Mutating an antibody against a Bacillaceae HPr domain-containing protein

The starting design is an antibody Fv that sits across the helices of its target, an HPr domain-containing protein from Bacillaceae, and reaches over to the strand at the target's N-terminus. All structures and outcomes here are computed rather than measured, with each predicted complex judged at its interface.

The target sequence is: MKTYFMIQEKIKPAWIQEMVIKANEFEKCQIYLECNALRINAKSQLSMSLLNGMQGVCCVSAHGENSRTAVDALRSLGTKVLN

The starting antibody, numbered sequentially along each chain, is: VH: EVKLEESGGGLVQPGGSMKLSCAASGFNFILGWMDWVRQSPEKGLEWVAEINSNLFGGAIHYAESVKGRFTVSRDDSKSSVYLQMNSLRAEDTGIYYCSGDSYHYWGQGTLVTVSA VL: QVVLTQSPGIMSASPGEKVTITCSASSSVLTMYWFQQKPGTSPKLWIYSTNSLASGVPARFRGSGSGTSYSLTISRMEAEDAATYYCQQRSNDVATFGGGTKLEIK

Heavy-chain Asp35 and Glu50 form salt bridges with the target's Arg68, while heavy-chain Trp33 and light-chain Arg90 lie against it. Nearby, heavy-chain Phe56 rests on target Lys2. Light-chain Tyr33 hydrogen-bonds to target Asp72, and light-chain Tyr48 leans on target Ser76. Each new design is built from the running best and compared with it.

What does heavy-chain p.Ser102His do? It gives a poorer predicted binder. The serine, in CDR-H3, only grazes target Arg68 and Asp72, and with histidine there the antibody has no reliable placement. A ring may need more room than this spot offers.

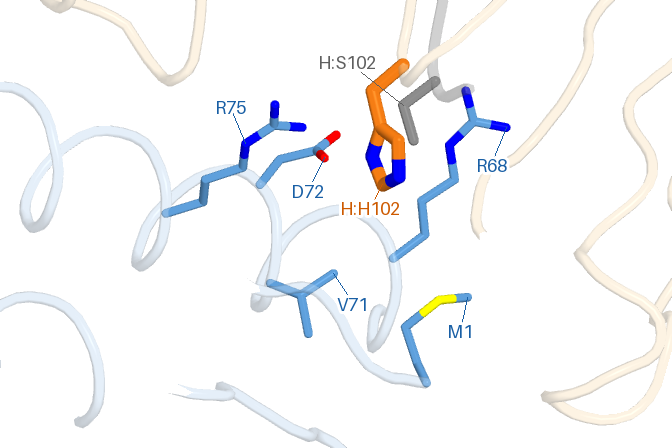
Heavy-chain p.Ser102His near target Arg68, Asp72 and Arg75, with the old side chain in gray, the new one in orange and the target's residues in blue. These views use one predicted model apiece and draw its polar contacts as dashes; the text counts only contacts that most of the models share.

How does heavy-chain p.Tyr103Arg, next door, fare? This design is also a poorer predicted binder. The tyrosine hardly reaches target Arg68, yet replacing it leaves the binding position uncertain. A new positive charge near that arginine may be unwelcome, or the ring may support the loop.

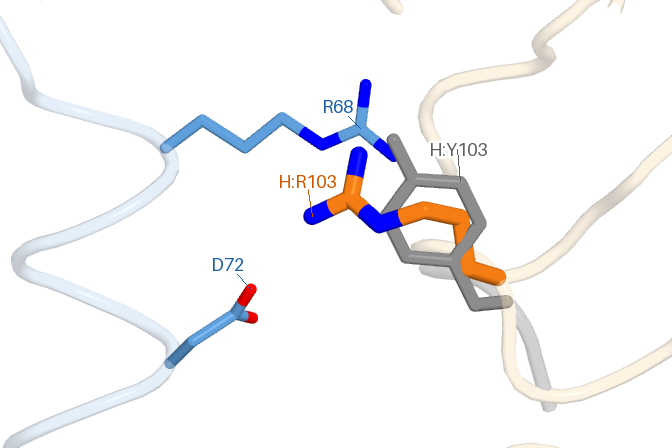
Heavy-chain p.Tyr103Arg, laid onto the earlier design's pose, with target Arg68 and Asp72.

Can lysine stand in for arginine, with light-chain p.Arg90Lys? The result is a poorer predicted binder. This CDR-L3 arginine presses against target Arg68 despite their matching charges, and the lysine version has no dependable pose. Since the charge is kept, arginine's flat guanidinium group, which can stack on another arginine, may be what matters.

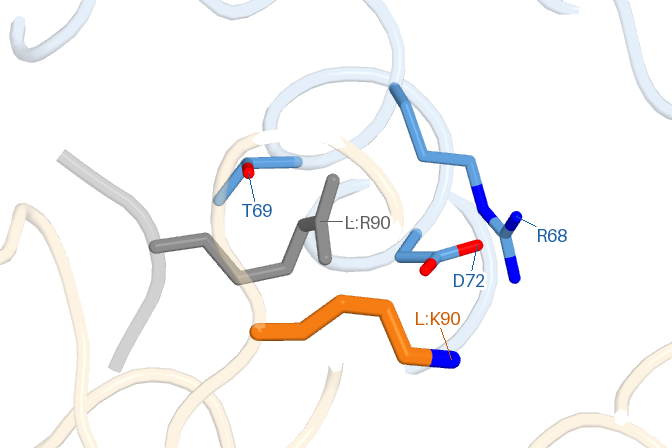
Light-chain p.Arg90Lys with target Arg68, Thr69 and Asp72.

What about light-chain p.Tyr48Ser, in the framework? It makes a better predicted binder. Where tyrosine rests on target Ser76, serine forms a hydrogen bond with it, and heavy-chain Ser102 gains one to target Arg68. The smaller side chain may let the antibody settle a little differently in this pose. The design becomes the running best.

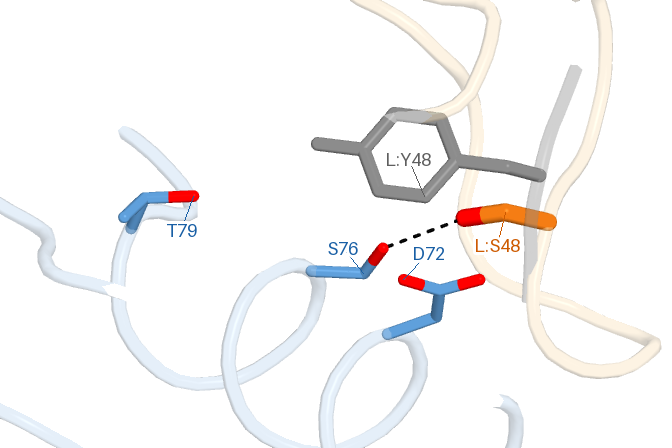
Light-chain p.Tyr48Ser with target Asp72, Ser76 and Thr79.

What happens with light-chain p.Leu30Phe in CDR-L1? It is a poorer predicted binder. Phenylalanine keeps leucine's contacts with target Phe26 and Asn66 and adds Glu25. However, light-chain Thr31 comes away from target Thr69, and the hydrogen bond from heavy-chain Ser102 to target Arg68 disappears. The larger ring seems to gain at the rim while unsettling the center.

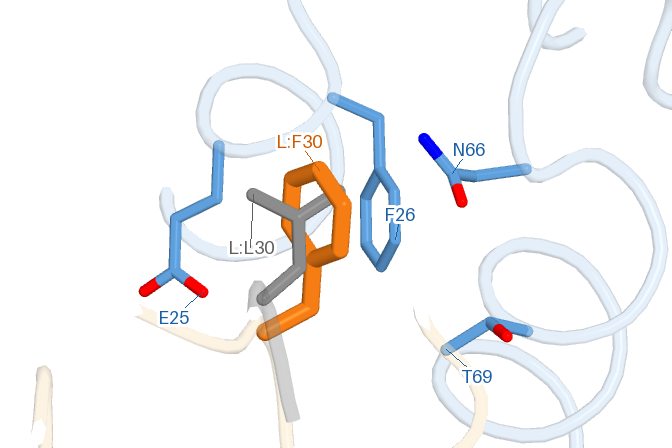
Light-chain p.Leu30Phe with target Glu25, Phe26, Asn66 and Thr69.

What comes of combining heavy-chain p.Trp33Phe + heavy-chain p.Asp101Tyr + light-chain p.Ser48Tyr? Together they make a much better predicted binder. The pose shifts. In CDR-H1, heavy-chain Phe33 keeps tryptophan's contacts with target Met1 and Arg68 and also reaches Thr3 and Val71. In CDR-H3, heavy-chain Tyr101 gives up aspartate's salt bridge with target Arg75. Instead it lies against Phe5, Arg75 and Thr79, hydrogen-bonding to Thr79 and the backbone of Met6. The restored light-chain Tyr48 trades serine's hydrogen bond to target Ser76 for packing on Ala73 and Ser76 and a bond to the Leu77 backbone.

Elsewhere, heavy-chain Leu31 and Asn52 gain hydrogen bonds along the target's first strand, from Lys2 to Tyr4. Some contacts with target Arg68 and Thr69 are lost, including the bond from heavy-chain Ser102. A closer fit to the strand plausibly outweighs those losses, though no single mutation can take the credit. All three carry forward in the running best.

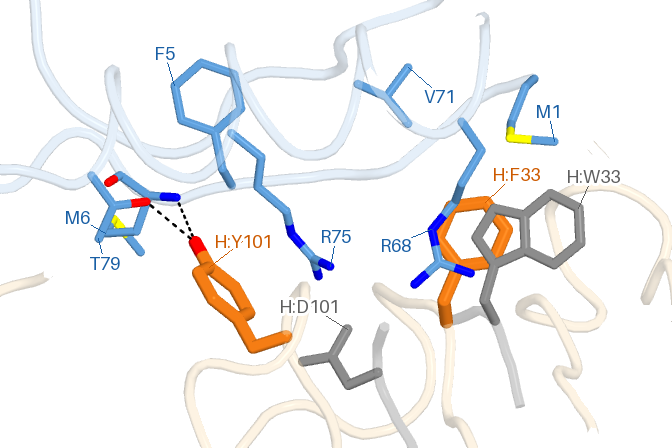
Heavy-chain p.Trp33Phe + p.Asp101Tyr with target Met1, Phe5, Met6, Arg68, Val71, Arg75 and Thr79.

How does a charge reversal, light-chain p.Arg90Glu, turn out? It produces a far poorer predicted binder. The arginine now touches target Arg68 and Thr69, and glutamate leaves the complex without a trustworthy pose. An acid looks like a natural partner for Arg68, but heavy-chain Asp35 and Glu50 already fill that role, and target Asp72 is close. Taken with the lysine result, this suggests that arginine's particular shape and chemistry count.

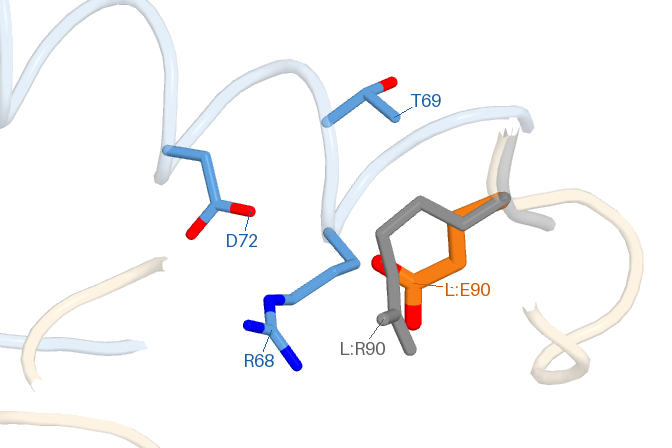
Light-chain p.Arg90Glu, overlaid on the earlier design's pose, with target Arg68, Thr69 and Asp72.

And light-chain p.Tyr33Gln? It gives a poorer predicted binder. The CDR-L1 tyrosine covers target Thr69 and Asp72 and hydrogen-bonds to the latter, whereas glutamine holds no lasting contact. Light-chain Thr31 regains target Thr69, but the heavy chain loses bonds to the backbone of target Tyr4 and Met6. Glutamine can hydrogen-bond too, so the ring's reach and rigidity are probably what it lacks.

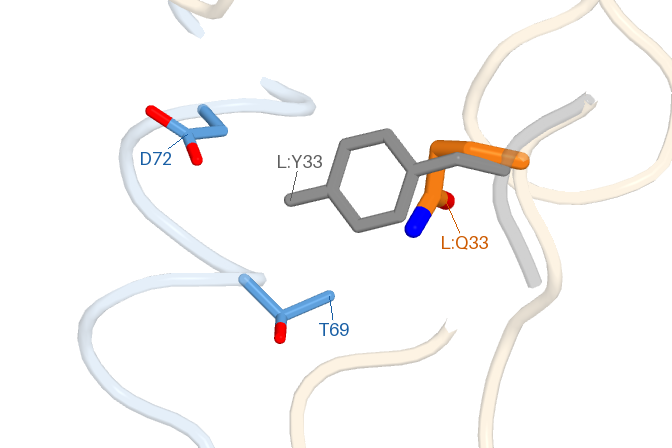
Light-chain p.Tyr33Gln with target Thr69 and Asp72.

What does light-chain p.Ser91Tyr bring to CDR-L3? The design is a much poorer predicted binder. Serine just brushes target Arg68, while tyrosine hydrogen-bonds to Glu65, and light-chain Ser52 picks up target Lys22. Meanwhile, heavy-chain Tyr101 loses its bond to target Met6, and light-chain Leu30 and Arg90 leave target Phe26 and Thr69, respectively. Fitting the ring in appears to disturb more useful contacts than it creates.

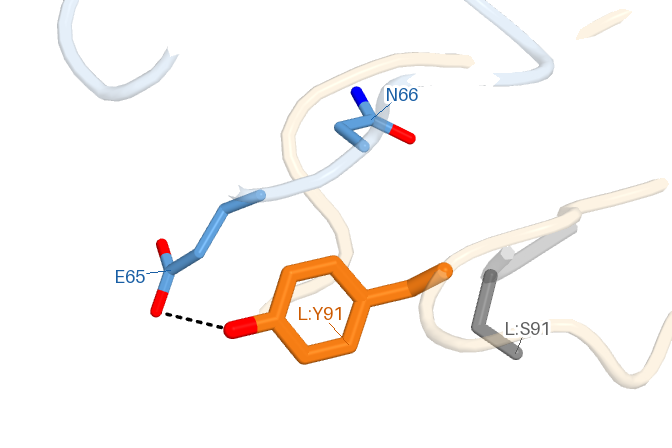
Light-chain p.Ser91Tyr with target Glu65 and Asn66.

Where does heavy-chain p.Phe33Lys lead? To a far poorer predicted binder. Phenylalanine sits among target Met1, Thr3, Arg68 and Val71, and with lysine no convincing pose emerges. Both tryptophan and phenylalanine pack here, so the site probably wants a nonpolar ring and resists a charge buried beside Arg68.

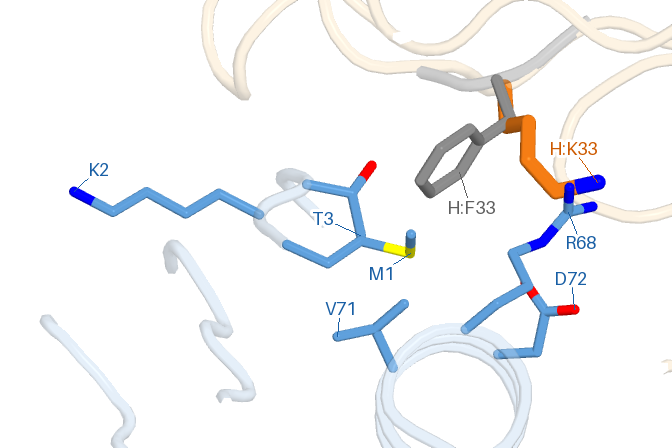
Heavy-chain p.Phe33Lys, placed on the earlier design's pose, with target Met1, Thr3, Arg68 and Val71.

What is the effect of light-chain p.Asn92Asp? It makes a poorer predicted binder. This CDR-L3 asparagine hydrogen-bonds to target Ser67 and to the backbone of Gly64, Ser67 and Arg68. Aspartate keeps most of that and touches Asn66, but drops the Gly64 bond. The likely reason is that an amide can donate a hydrogen bond to a backbone carbonyl and a carboxylate cannot. A new bond from light-chain Ser52 to target Lys22 does not make up the difference.

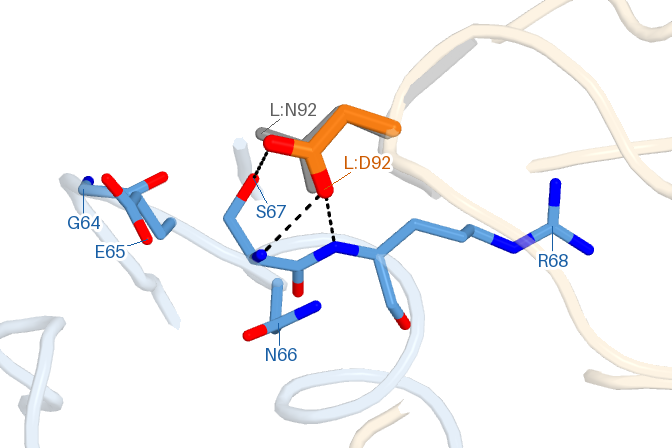
Light-chain p.Asn92Asp with target Gly64, Glu65, Asn66, Ser67 and Arg68.

How does heavy-chain p.Ser102Tyr do in the shifted pose? It is a much poorer predicted binder. The serine now nestles against target Asp72 and hydrogen-bonds to both Asp72 and Arg75. With tyrosine, as with histidine earlier, the antibody's position becomes uncertain. Both results point to a space too tight for a ring.

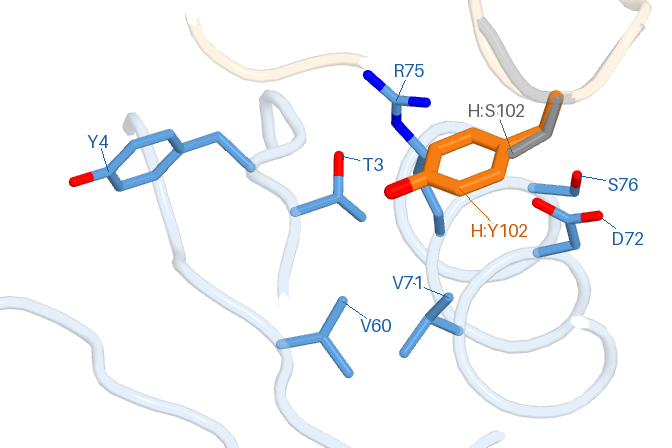
Heavy-chain p.Ser102Tyr, superimposed on the earlier design's pose, with target Val71, Asp72, Arg75 and Ser76.

What about heavy-chain p.Asn28Tyr in CDR-H1? This one is a better predicted binder. Asparagine makes no consistent contact, while tyrosine reaches target Met6, whose flexible, nonpolar side chain suits an aromatic partner. Light-chain Tyr48 loses its bond to the backbone of target Leu77, but the added packing apparently outweighs that. The mutation joins the running best.

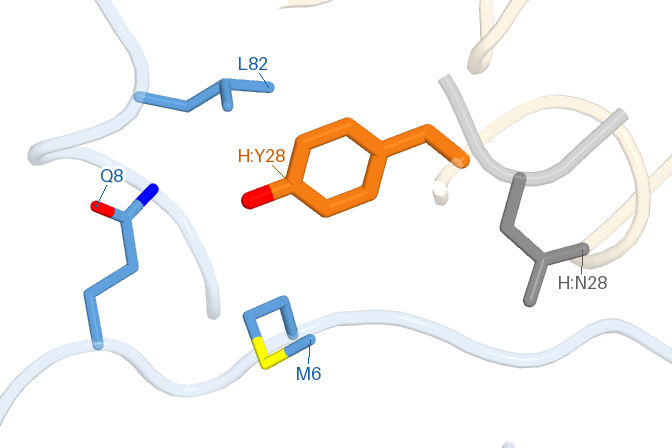
Heavy-chain p.Asn28Tyr with target Met6, Gln8 and Leu82.

What follows from removing a hydroxyl with heavy-chain p.Tyr101Phe? The design is a poorer predicted binder. The ring stays on target Arg75 and Thr79 but loses Phe5 and the hydrogen bond to the Met6 backbone. Heavy-chain Tyr28 also leaves target Met6, and heavy-chain Phe33 leaves target Thr3 and Val71, although the light chain gains contacts elsewhere. The hydroxyl seems to help hold the heavy chain against the strand.

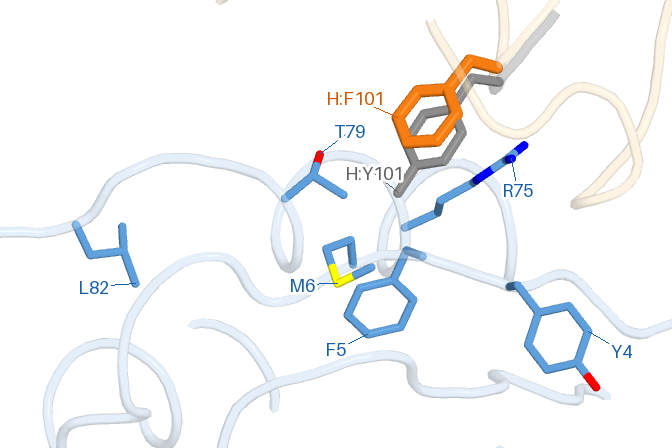
Heavy-chain p.Tyr101Phe with target Phe5, Met6, Arg75 and Thr79.

And how does heavy-chain p.Tyr101Asn compare? It is a far poorer predicted binder than the running best. Asparagine touches and hydrogen-bonds to target Arg75, but misses Phe5, Met6 and Thr79. Heavy-chain Phe33 again slips off target Thr3 and Val71, and new contacts with target Tyr4 and Lys22 do not compensate. A short polar side chain seems unable to span helix and strand as tyrosine does.

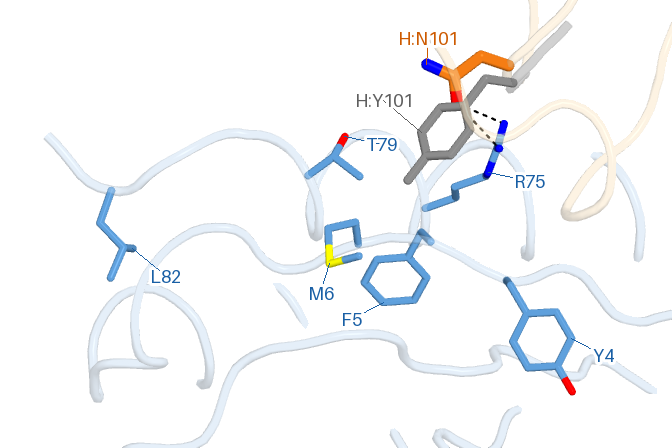
Heavy-chain p.Tyr101Asn with target Phe5, Met6, Arg75 and Thr79.

The best design overall carries heavy-chain p.Asn28Tyr + p.Trp33Phe + p.Asp101Tyr, with the light chain back at its starting sequence. It is a much better predicted binder than the starting design, and its interface is modelled with confidence.

Its sequence is: VH: EVKLEESGGGLVQPGGSMKLSCAASGFYFILGFMDWVRQSPEKGLEWVAEINSNLFGGAIHYAESVKGRFTVSRDDSKSSVYLQMNSLRAEDTGIYYCSGYSYHYWGQGTLVTVSA VL: QVVLTQSPGIMSASPGEKVTITCSASSSVLTMYWFQQKPGTSPKLWIYSTNSLASGVPARFRGSGSGTSYSLTISRMEAEDAATYYCQQRSNDVATFGGGTKLEIK

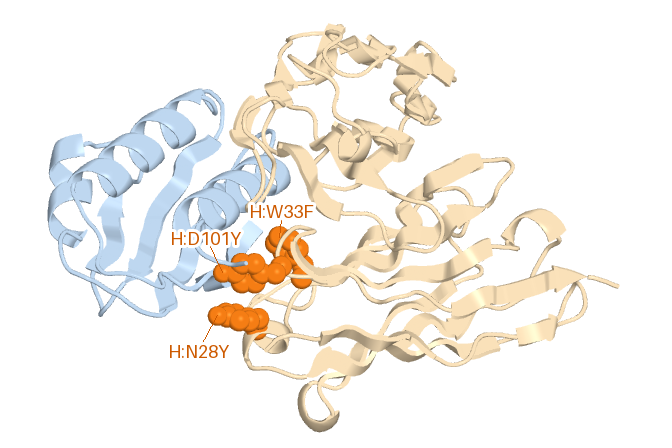
The whole final complex, with the target in pale blue, the antibody in pale orange and the side chains that differ from the start as orange spheres.

For this target, the predictions favor a binder that holds both the first strand and the helix running from Ser67 to Thr79. On the heavy chain, that means tyrosine at 101 to link target Arg75 and Thr79 with Phe5 and Met6, a nonpolar ring at 33 over target Met1 and Val71, and tyrosine at 28 against target Met6. A small serine fits at 102, between target Asp72 and Arg75. Heavy-chain Asp35 and Glu50 pair with target Arg68, though neither is varied here.

On the light chain, the predictions favor arginine at 90 beside target Arg68, tyrosine at 33 for target Asp72, and asparagine at 92 for the target backbone from Gly64 to Arg68. Position 48 seems to depend on context: serine helps in the starting pose, while the best design has tyrosine. They disfavor rings at heavy-chain 102 and light-chain 30 and 91, new charges around target Arg68, and extra contacts at the rim that come at the expense of those holding the strand and helix.